# Mutational analysis of a minibinder against an RTX toxin-activating lysine-acyltransferase

Target, an RTX toxin-activating lysine-acyltransferase from Gammaproteobacteria (possibly one domain of it): MFTKNILPAIQHDQYILLMRDEFPVAFCSWANLTLTNEVKYVRDVTSLTFEDWNSGERKWLIDWIAPFGDNNTLYRYMRKKFPNEVFRAIRVYPGSTEAKIIHVQGGQINKFTAKKLIQQYQEELIQVLNNHKKIVRG

Starting design, an 82-residue minibinder: MKFEELYNKIAKAIFKWYEEKKEKDPKGQPIIDSTFLYILEILIEMKKDPKKAKKELKRLAKFFEPYDKELSEELKKLIKKL

Folding the sequences together gives this model.
Amino acid sequence: MFTKNILPAIQHDQYILLMRDEFPVAFCSWANLTLTNEVKYVRDVTSLTFEDWNSGERKWLIDWIAPFGDNNTLYRYMRKKFPNEVFRAIRVYPGSTEAKIIHVQGGQINKFTAKKLIQQYQEELIQVLNNHKKIVRG
Amino acid sequence: MKFEELYNKIAKAIFKWYEEKKEKDPKGQPIIDSTFLYILEILIEMKKDPKKAKKELKRLAKFFEPYDKELSEELKKLIKKL
Repeated sequence: MFTKNILPAIQHDQYILLMRDEFPVAFCSWANLTLTNEVKYVRDVTSLTFEDWNSGERKWLIDWIAPFGDNNTLYRYMRKKFPNEVFRAIRVYPGSTEAKIIHVQGGQINKFTAKKLIQQYQEELIQVLNNHKKIVRG
Repeated sequence: MKFEELYNKIAKAIFKWYEEKKEKDPKGQPIIDSTFLYILEILIEMKKDPKKAKKELKRLAKFFEPYDKELSEELKKLIKKL
């Protein structure tokens, strides 16, 4: 599942590998998607091509690996690196078969502005998904 | 064999190993994730400095010896072609 997502991250330089005392302790990656490509990703997390990874401006966290308690450090790095952006991630909670979209904001974006942008992206995504259901009915 | 082709083959084998381990042993995930981070570091260093690819392939072959002997032997064969 994730094998398709690691190589593009490294080749696009769209990752962070966090080191502590010369040991790798955390990794995260992101893709910059168009609406078309985020619809693809939400429907199938293995669907992104190499070119899709930097196709647009809608940032999605793809991989997040922090087995030693470095989640907050990695989170702060991302918020500082993209201070005026919002990010999304797909998360499957332990014990659940349902995937949920998590929203994160950068460290300097106005809270009201970030909320509006998140709402806009969610509405656009839902609208395209609902249009696919209409086509199938027809 | 071109370096990019070699890199892709190695990366796919490592990522296949990672996915298989996570599926078969979810309770071992912290150790599996720690191991994967080590492998990611190796892949990143190979990308940054392809001239050191032989050294990094030796590290990978040694790492997989107790875990996946067939992969380790395949890596050793690739080293001989370099």

The site on the target is largely hydrophobic. It comprises a helix (Thr3, Ile6, Leu7, Ile10, Gln11), neighboring strands (Tyr15, Leu17, Pro24 to Phe27, Ile65) and a loop (Pro67, Phe68). The binder's first helix lies against the target helix, while its second runs across the strands.

All structures and binding effects here come from computation rather than measurement. Every mutation is in the binder, and each mutant is compared with the parent sequence, the best design up to that point.

## 1. Leu37Phe and Ile44Val

Both positions are in the binder's second helix. Leu37 rests on target Pro24, Val25, Ala26, Phe27, Ile65 and Pro67, and Ile44 on target Ile10, Tyr15 and Leu17.

The pair is predicted to impair binding. Phe37 adds target Leu17 and Phe68, but Val44 keeps only Tyr15, and binder Asp33 and Ser34 lose target Ile65 and Phe68, respectively. Crowding at 37, reduced reach at 44 or both could be responsible.

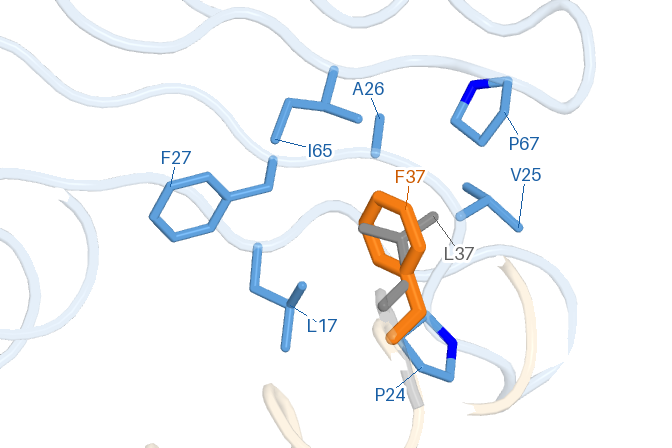
Leu37Phe near target Pro24, Phe27 and Ile65, with the old side chain gray, the new one orange and target residues blue. Here and below, any dashes link polar atoms that lie close in one sampled model; the text goes by what most predictions agree on, which may be fewer bonds.

## 2. Leu37Met and Glu41Asp

Leu37 becomes a more flexible residue, and Glu41, which lies against target Leu17 and Pro24, is shortened.

This mutant is less likely to bind, by the model. Asp41 keeps both partners, whereas Met37 trades target Phe27 and Ile65 for Phe68. A new hydrogen bond from binder Glu4 to target Gln11 does not compensate. Methionine may fit less snugly than leucine, though its effect is not isolated.

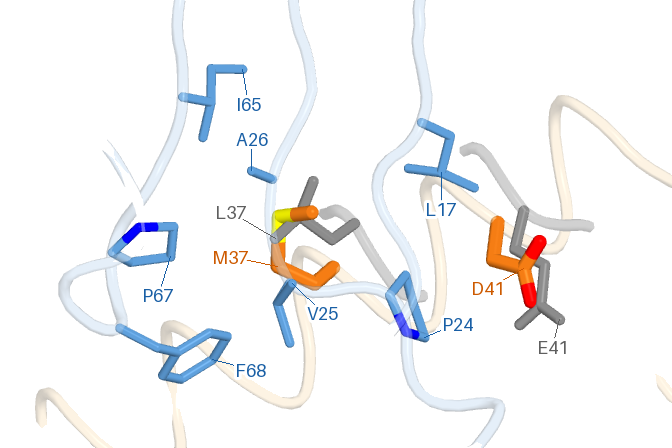
Leu37Met and Glu41Asp with target Leu17, Pro24, Ile65 and Phe68.

## 3. Asp33Glu and Leu40Arg

In the second helix, Asp33 contacts target Ile65 and Pro67, and Leu40 contacts target Phe27.

The calculation strongly disfavors the mutant, which has no reliable bound arrangement. Burying arginine's charge against an aromatic, nonpolar surface is a plausible cause, but the longer acid at 33 may contribute.

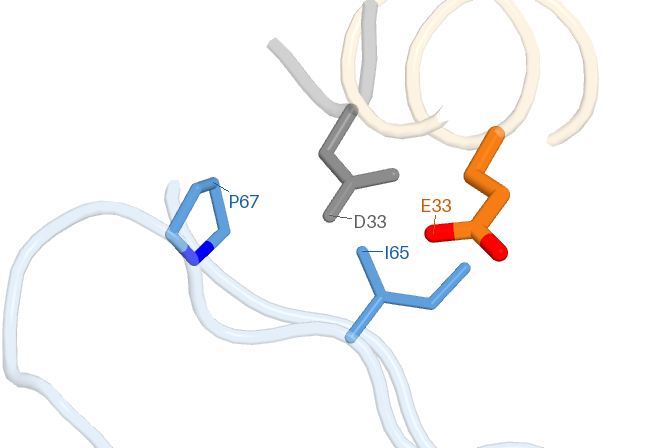
Asp33Glu beside target Ile65 and Pro67, with the mutant overlaid on the parent's pose.

## 4. Leu37Ala and Leu40Ile

Leu37, which spans the target's Pro24 to Phe27 strand, is cut back to a methyl group. Leu40, on target Phe27, becomes its β-branched isomer.

The mutant underperforms badly in silico and cannot be placed on the target with confidence. Alanine probably leaves a hydrophobic surface uncovered, and isoleucine's different shape may add to the problem.

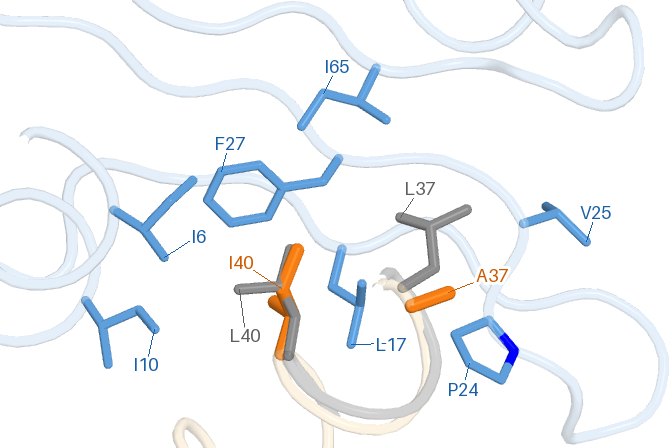
Leu37Ala and Leu40Ile with target Ile6, Pro24, Phe27 and Ile65.

## 5. Glu19Val and Ser34Lys

Glu19, in the first helix, only grazes target Met1, Phe2 and Thr3. Ser34, in the second, sits against target Phe68.

The modelled complex scores below that of the parent sequence. Val19 just brushes target Thr3, while Lys34 extends to target Phe23 as well as Phe68. Binder Leu37 loses target Phe27 and Ile65, and binder Asp33 also loses Ile65, so the long lysine may be displacing the helix.

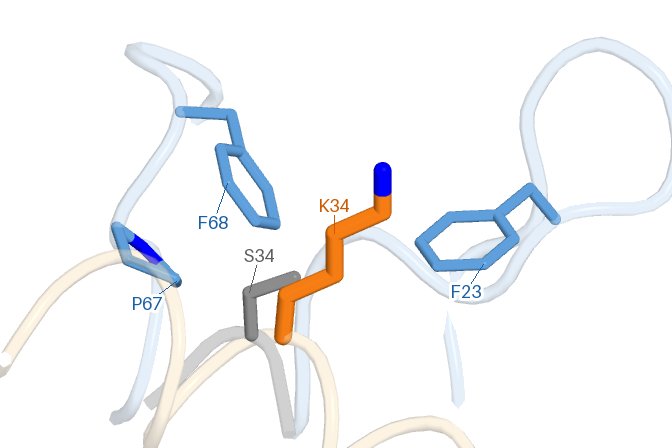
Ser34Lys beside target Phe23, Pro67 and Phe68.

## 6. Ser34Gly and Phe36Leu

Two residues in the second helix shrink: Ser34, next to target Phe68, and Phe36, which rests on target Ile6 and Ile65.

The calculation favors this mutant, and it becomes the parent sequence. Gly34 and Leu36 make only glancing contact with the target, while binder Leu43 now meets target Ile10. Less bulk may let the helix settle more comfortably, but neither mutation can be credited alone.

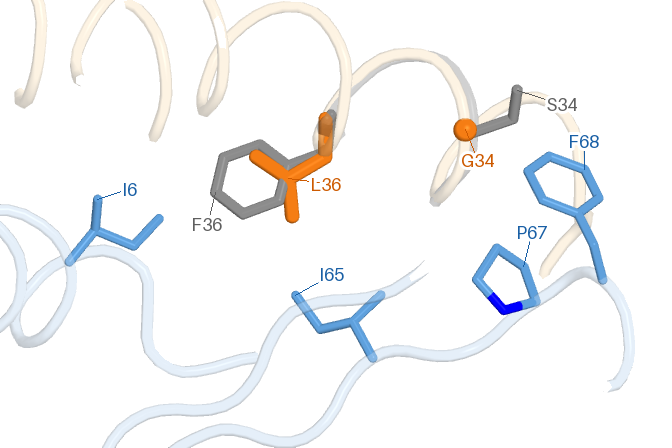
Phe36Leu and Ser34Gly with target Ile6, Ile65, Pro67 and Phe68.

## 7. Tyr7Arg

Tyr7, in the first helix, leans on target Leu7.

Arginine here is predicted to impair binding severely. It finds no stable partner on the target, the binder shifts, and binder Lys47 loses target Gln11. The aromatic ring probably helps seat the first helix in a way that a flexible, charged chain cannot.

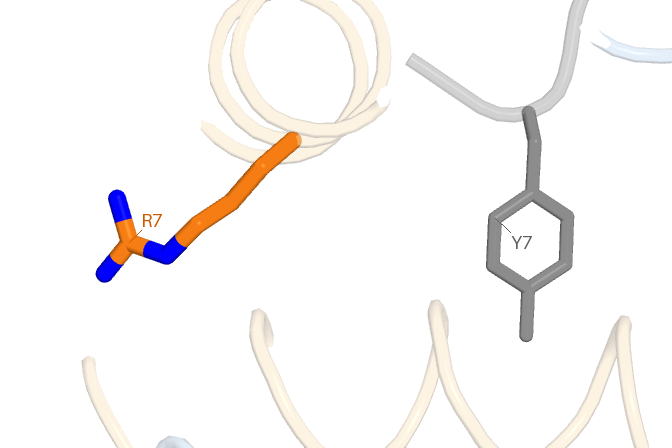
Tyr7Arg with the old binder overlaid on the new pose, where no target residue is near enough to draw.

## 8. Asn8Gln and Phe15Trp

Both first-helix residues grow. Asn8 skims target Leu7, and Phe15 lies on target Thr3.

By the model, the mutant is much less likely to bind. Gln8 remains marginal, while Trp15 keeps Thr3 and, along with binder Leu36, gains target Phe2. These added contacts do not explain the outcome, although the larger ring may be hard to accommodate.

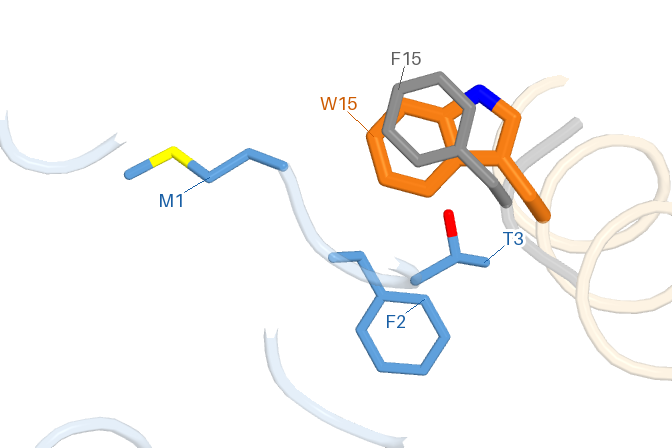
Phe15Trp next to target Met1, Phe2 and Thr3.

## 9. Asp33Trp and Leu43Met

In the second helix, Asp33 touches target Ile65 and Pro67, and Leu43 touches target Ile10.

The mutant scores far below the parent sequence in silico. Both new residues keep the old partners, but binder Leu37 exchanges target Phe27 for Phe68. Tryptophan's bulk may push the helix out of position, though methionine's role is unresolved.

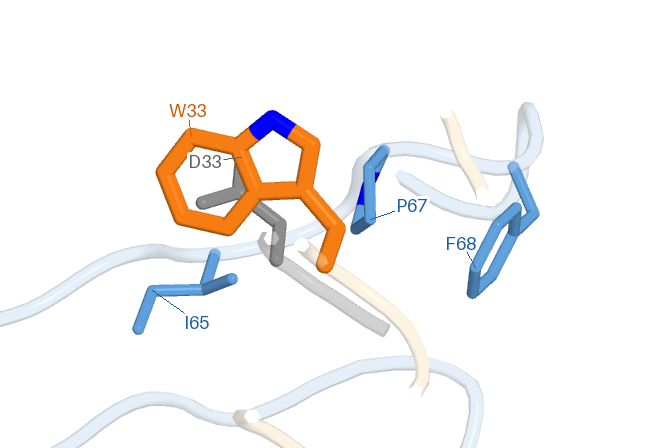
Asp33Trp beside target Ile65, Pro67 and Phe68.

## 10. Asn8Val and Gly34Tyr

Asn8 makes slight contact with target Leu7, as Gly34 does with target Pro67 and Phe68.

The combination is disfavored by the calculation. Val8 settles on Leu7 and Tyr34 on target Phe23 and Phe68, but binder Asp33 loses target Ile65. Lys34 showed the same gain of Phe23 and loss of Ile65, suggesting that large residues fit poorly here, although both came with a second mutation.

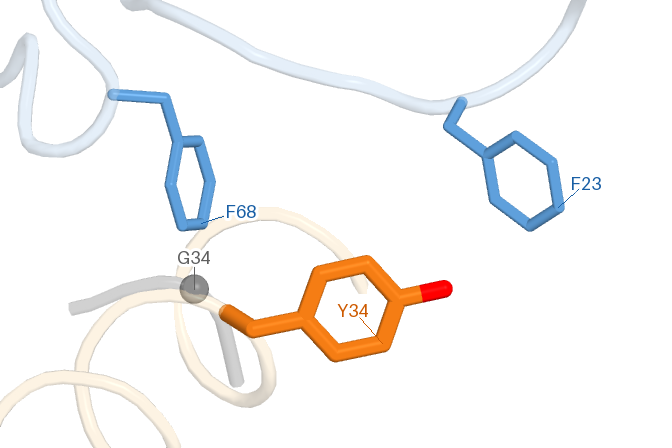
Gly34Tyr beside target Phe23 and Phe68.

## 11. Leu37Asn

Leu37, covering target Pro24 to Phe27, Ile65 and Pro67, becomes a polar residue of similar size.

A large loss of binding is predicted. Asn37 hydrogen-bonds to the backbone of target Ile65 but retains packing only with Pro24 and Ala26. The bond apparently cannot repay the lost nonpolar contact and the cost of stripping water from an amide.

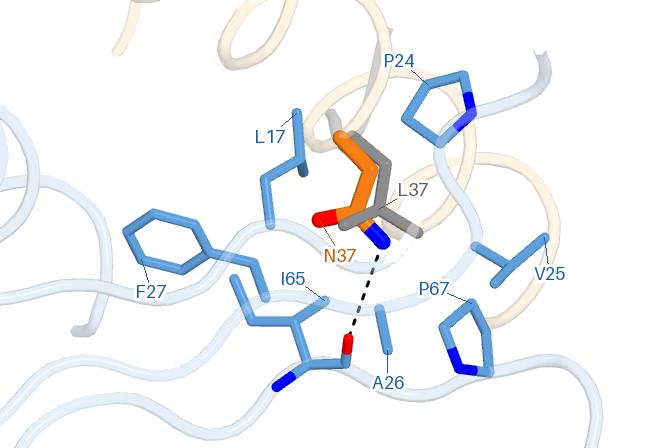
Leu37Asn among target Pro24, Ala26, Phe27 and Ile65.

## 12. Glu19Val and Ile44Lys

Glu19 has no consistent target contact in this parent sequence, whereas Ile44 sits on target Ile10, Tyr15 and Leu17.

The calculation heavily disfavors the pair and yields no dependable complex. Val19 was compatible with a bound structure in mutant 5, so the likelier cause is lysine's charge in a hydrophobic patch.

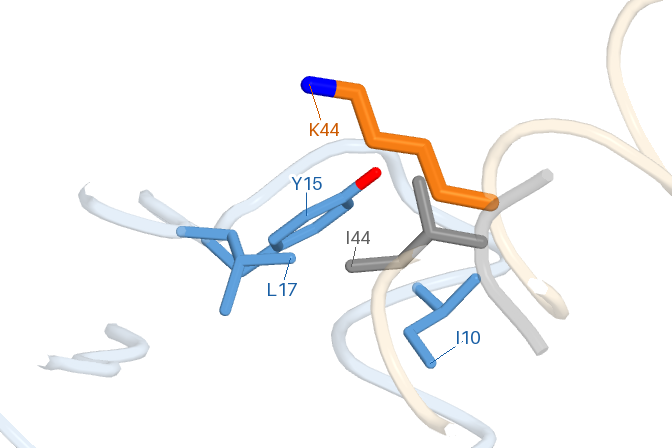
Ile44Lys with target Ile10, Tyr15 and Leu17.

## 13. Asn8Tyr and Tyr18Glu

The first helix gains a ring at Asn8, which grazes target Leu7, and loses one at Tyr18, which rests on target Thr3.

In silico, this mutant underperforms by a wide margin. Tyr8 lies against Leu7, but Glu18 has no lasting target contact, and binder Leu43 loses target Ile10. Removing the ring at 18 may weaken support for the target helix, although Tyr8 could also be at fault.

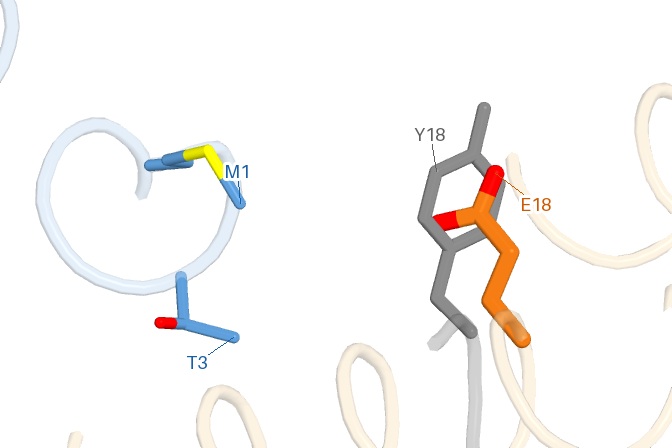
Tyr18Glu near target Met1 and Thr3.

## 14. Leu40Phe

Leu40 lies against target Ile6 and Phe27 in this parent sequence.

Phenylalanine makes binding less likely, by the model. It keeps both partners and adds target Phe2 and Ile65, so lost contacts are not the explanation. Together with the Arg40 and Ile40 mutants, this suggests a space suited to leucine's size and shape.

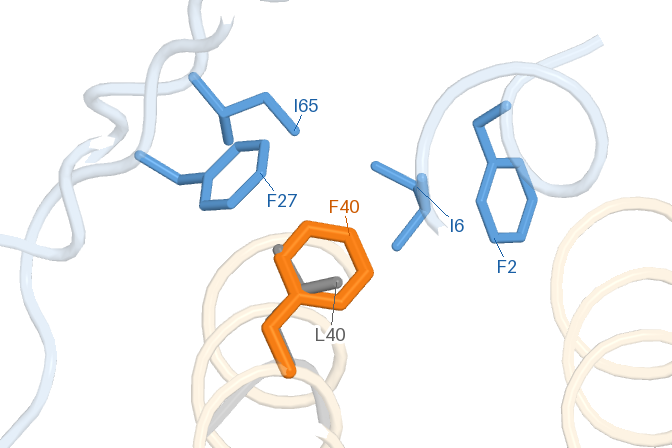
Leu40Phe among target Phe2, Ile6, Phe27 and Ile65.

## 15. Leu37Gln

Leu37, set between the target's Pro24 to Phe27 strand and its Ile65 and Pro67, becomes a longer, polar residue.

The mutation is predicted to impair binding sharply, and the binder's placement becomes uncertain. As with asparagine, an amide seems ill-suited to this nonpolar surface. The Phe37 and Met37 mutants hint that shape matters as well.

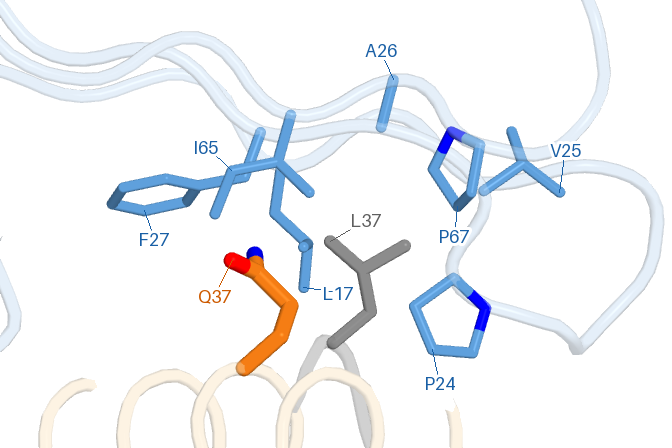
Leu37Gln near target Pro24, Phe27 and Ile65, with the mutant overlaid on the parent's pose.

## 16. Lys22Leu and Glu41Leu

Lys22, in the first helix, brushes target Met1. Glu41, in the second, contacts target Leu17 and Pro24.

The double mutant underperforms the parent sequence in silico. Leu41 adds target Met19, but Leu22 makes no persistent contact, and binder Leu43 loses target Ile10. The contacts give no clear reason, though removing two charges may be costly at partly exposed positions.

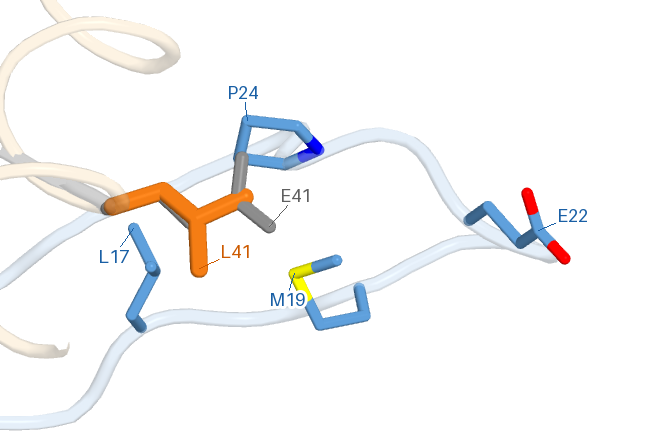
Glu41Leu with target Leu17, Met19, Glu22 and Pro24.

## 17. Glu19Asp

Glu19, which has no regular partner on the target, is shortened by one methylene group.

The change is predicted to improve binding and is carried forward. Asp19 nestles against target Met1, Phe2 and Thr3, hydrogen-bonding to the backbone of Phe2 and Thr3 and to the Thr3 side chain. Binder Lys22 gains target Phe2, while binder Leu43 loses target Ile10.

Backbone NH groups at the start of a helix lack partners within it, and a carboxylate can cap them. Aspartate appears to have the right reach for this, whereas glutamate is longer and more mobile, and valine's side chain cannot hydrogen-bond.

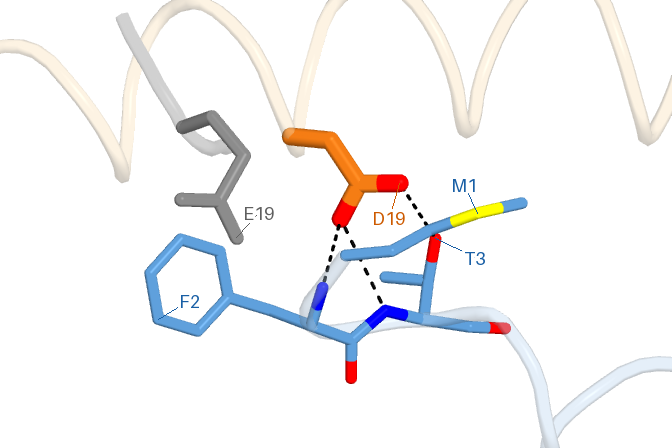
Glu19Asp beside target Met1, Phe2 and Thr3.

## 18. Ile44Val

Ile44, on target Ile10, Tyr15 and Leu17, loses one carbon, this time with no accompanying mutation.

The mutant's computed binding scores below that of the parent sequence. Val44 keeps Ile10 and Tyr15 but no longer reaches Leu17. The patch seems to need isoleucine's full length, which may also account for part of the outcome in mutant 1.

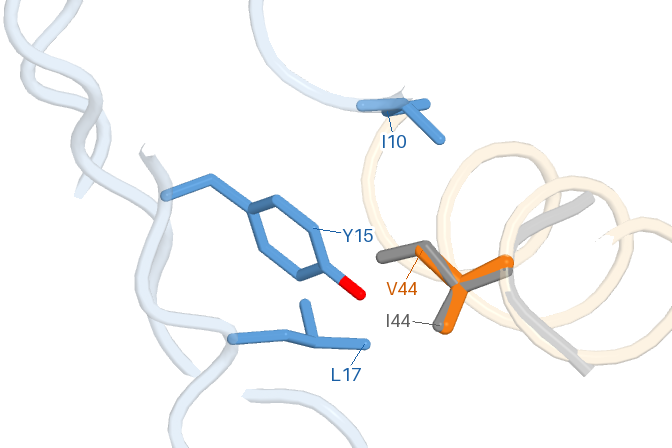
Ile44Val with target Ile10, Tyr15 and Leu17.

## 19. Thr35Ile and Ala53Lys

Neither Thr35, in the second helix, nor Ala53, in the third, is in steady contact with the target.

The mutant outperforms the parent sequence in silico, and both mutations are kept. Neither new residue engages the target, so contacts do not explain the gain. An effect on the binder's own fold is possible, and the two contributions cannot be separated.

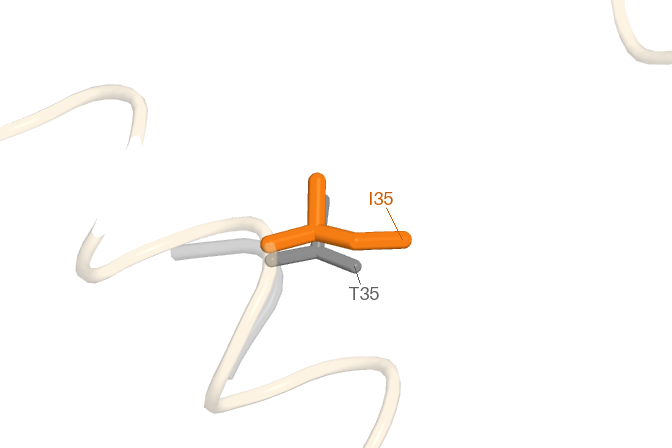
Thr35Ile, with no target residue close enough to draw.

## Final design and what the target favors

The best design overall is mutant 19: MKFEELYNKIAKAIFKWYDEKKEKDPKGQPIIDGILLYILEILIEMKKDPKKKKKELKRLAKFFEPYDKELSEELKKLIKKL

It carries Glu19Asp, Ser34Gly, Thr35Ile, Phe36Leu and Ala53Lys. The calculation strongly favors it over the starting design and models its interface with confidence.

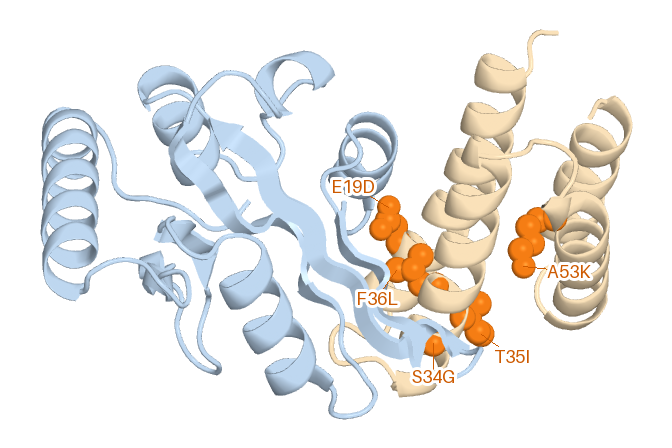
The final complex, with the target pale blue, the binder pale orange and side chains that differ from the start as orange spheres.

The predictions favor an aliphatic ridge on the binder's second helix. Leu37 covers target Pro24 to Phe27, Ile65 and Pro67, Leu40 meets target Ile6 and Phe27, and Ile44 spans target Ile10, Tyr15 and Leu17. Every mutant that alters these positions is disfavored, most consistently by a large margin when it introduces a polar or charged group. Binder Asp33, Glu41 and Lys47 border this ridge, and Gly34 and Leu36 are favored as a pair over the larger originals.

On the first helix, the predictions favor Asp19 to cap the target helix at Phe2 and Thr3. They also support keeping binder Phe15 and Tyr18 against that helix, though both were changed only alongside another mutation. Binder Tyr7 has no firm target contact in the final model, but replacing it with arginine is strongly disfavored.

The model argues against polar groups in the ridge, shortening position 44, and adding bulk merely to touch more of the target. Larger rings at binder positions 15, 34, 37 and 40 all extend contact, yet every mutant carrying one is predicted to bind less well.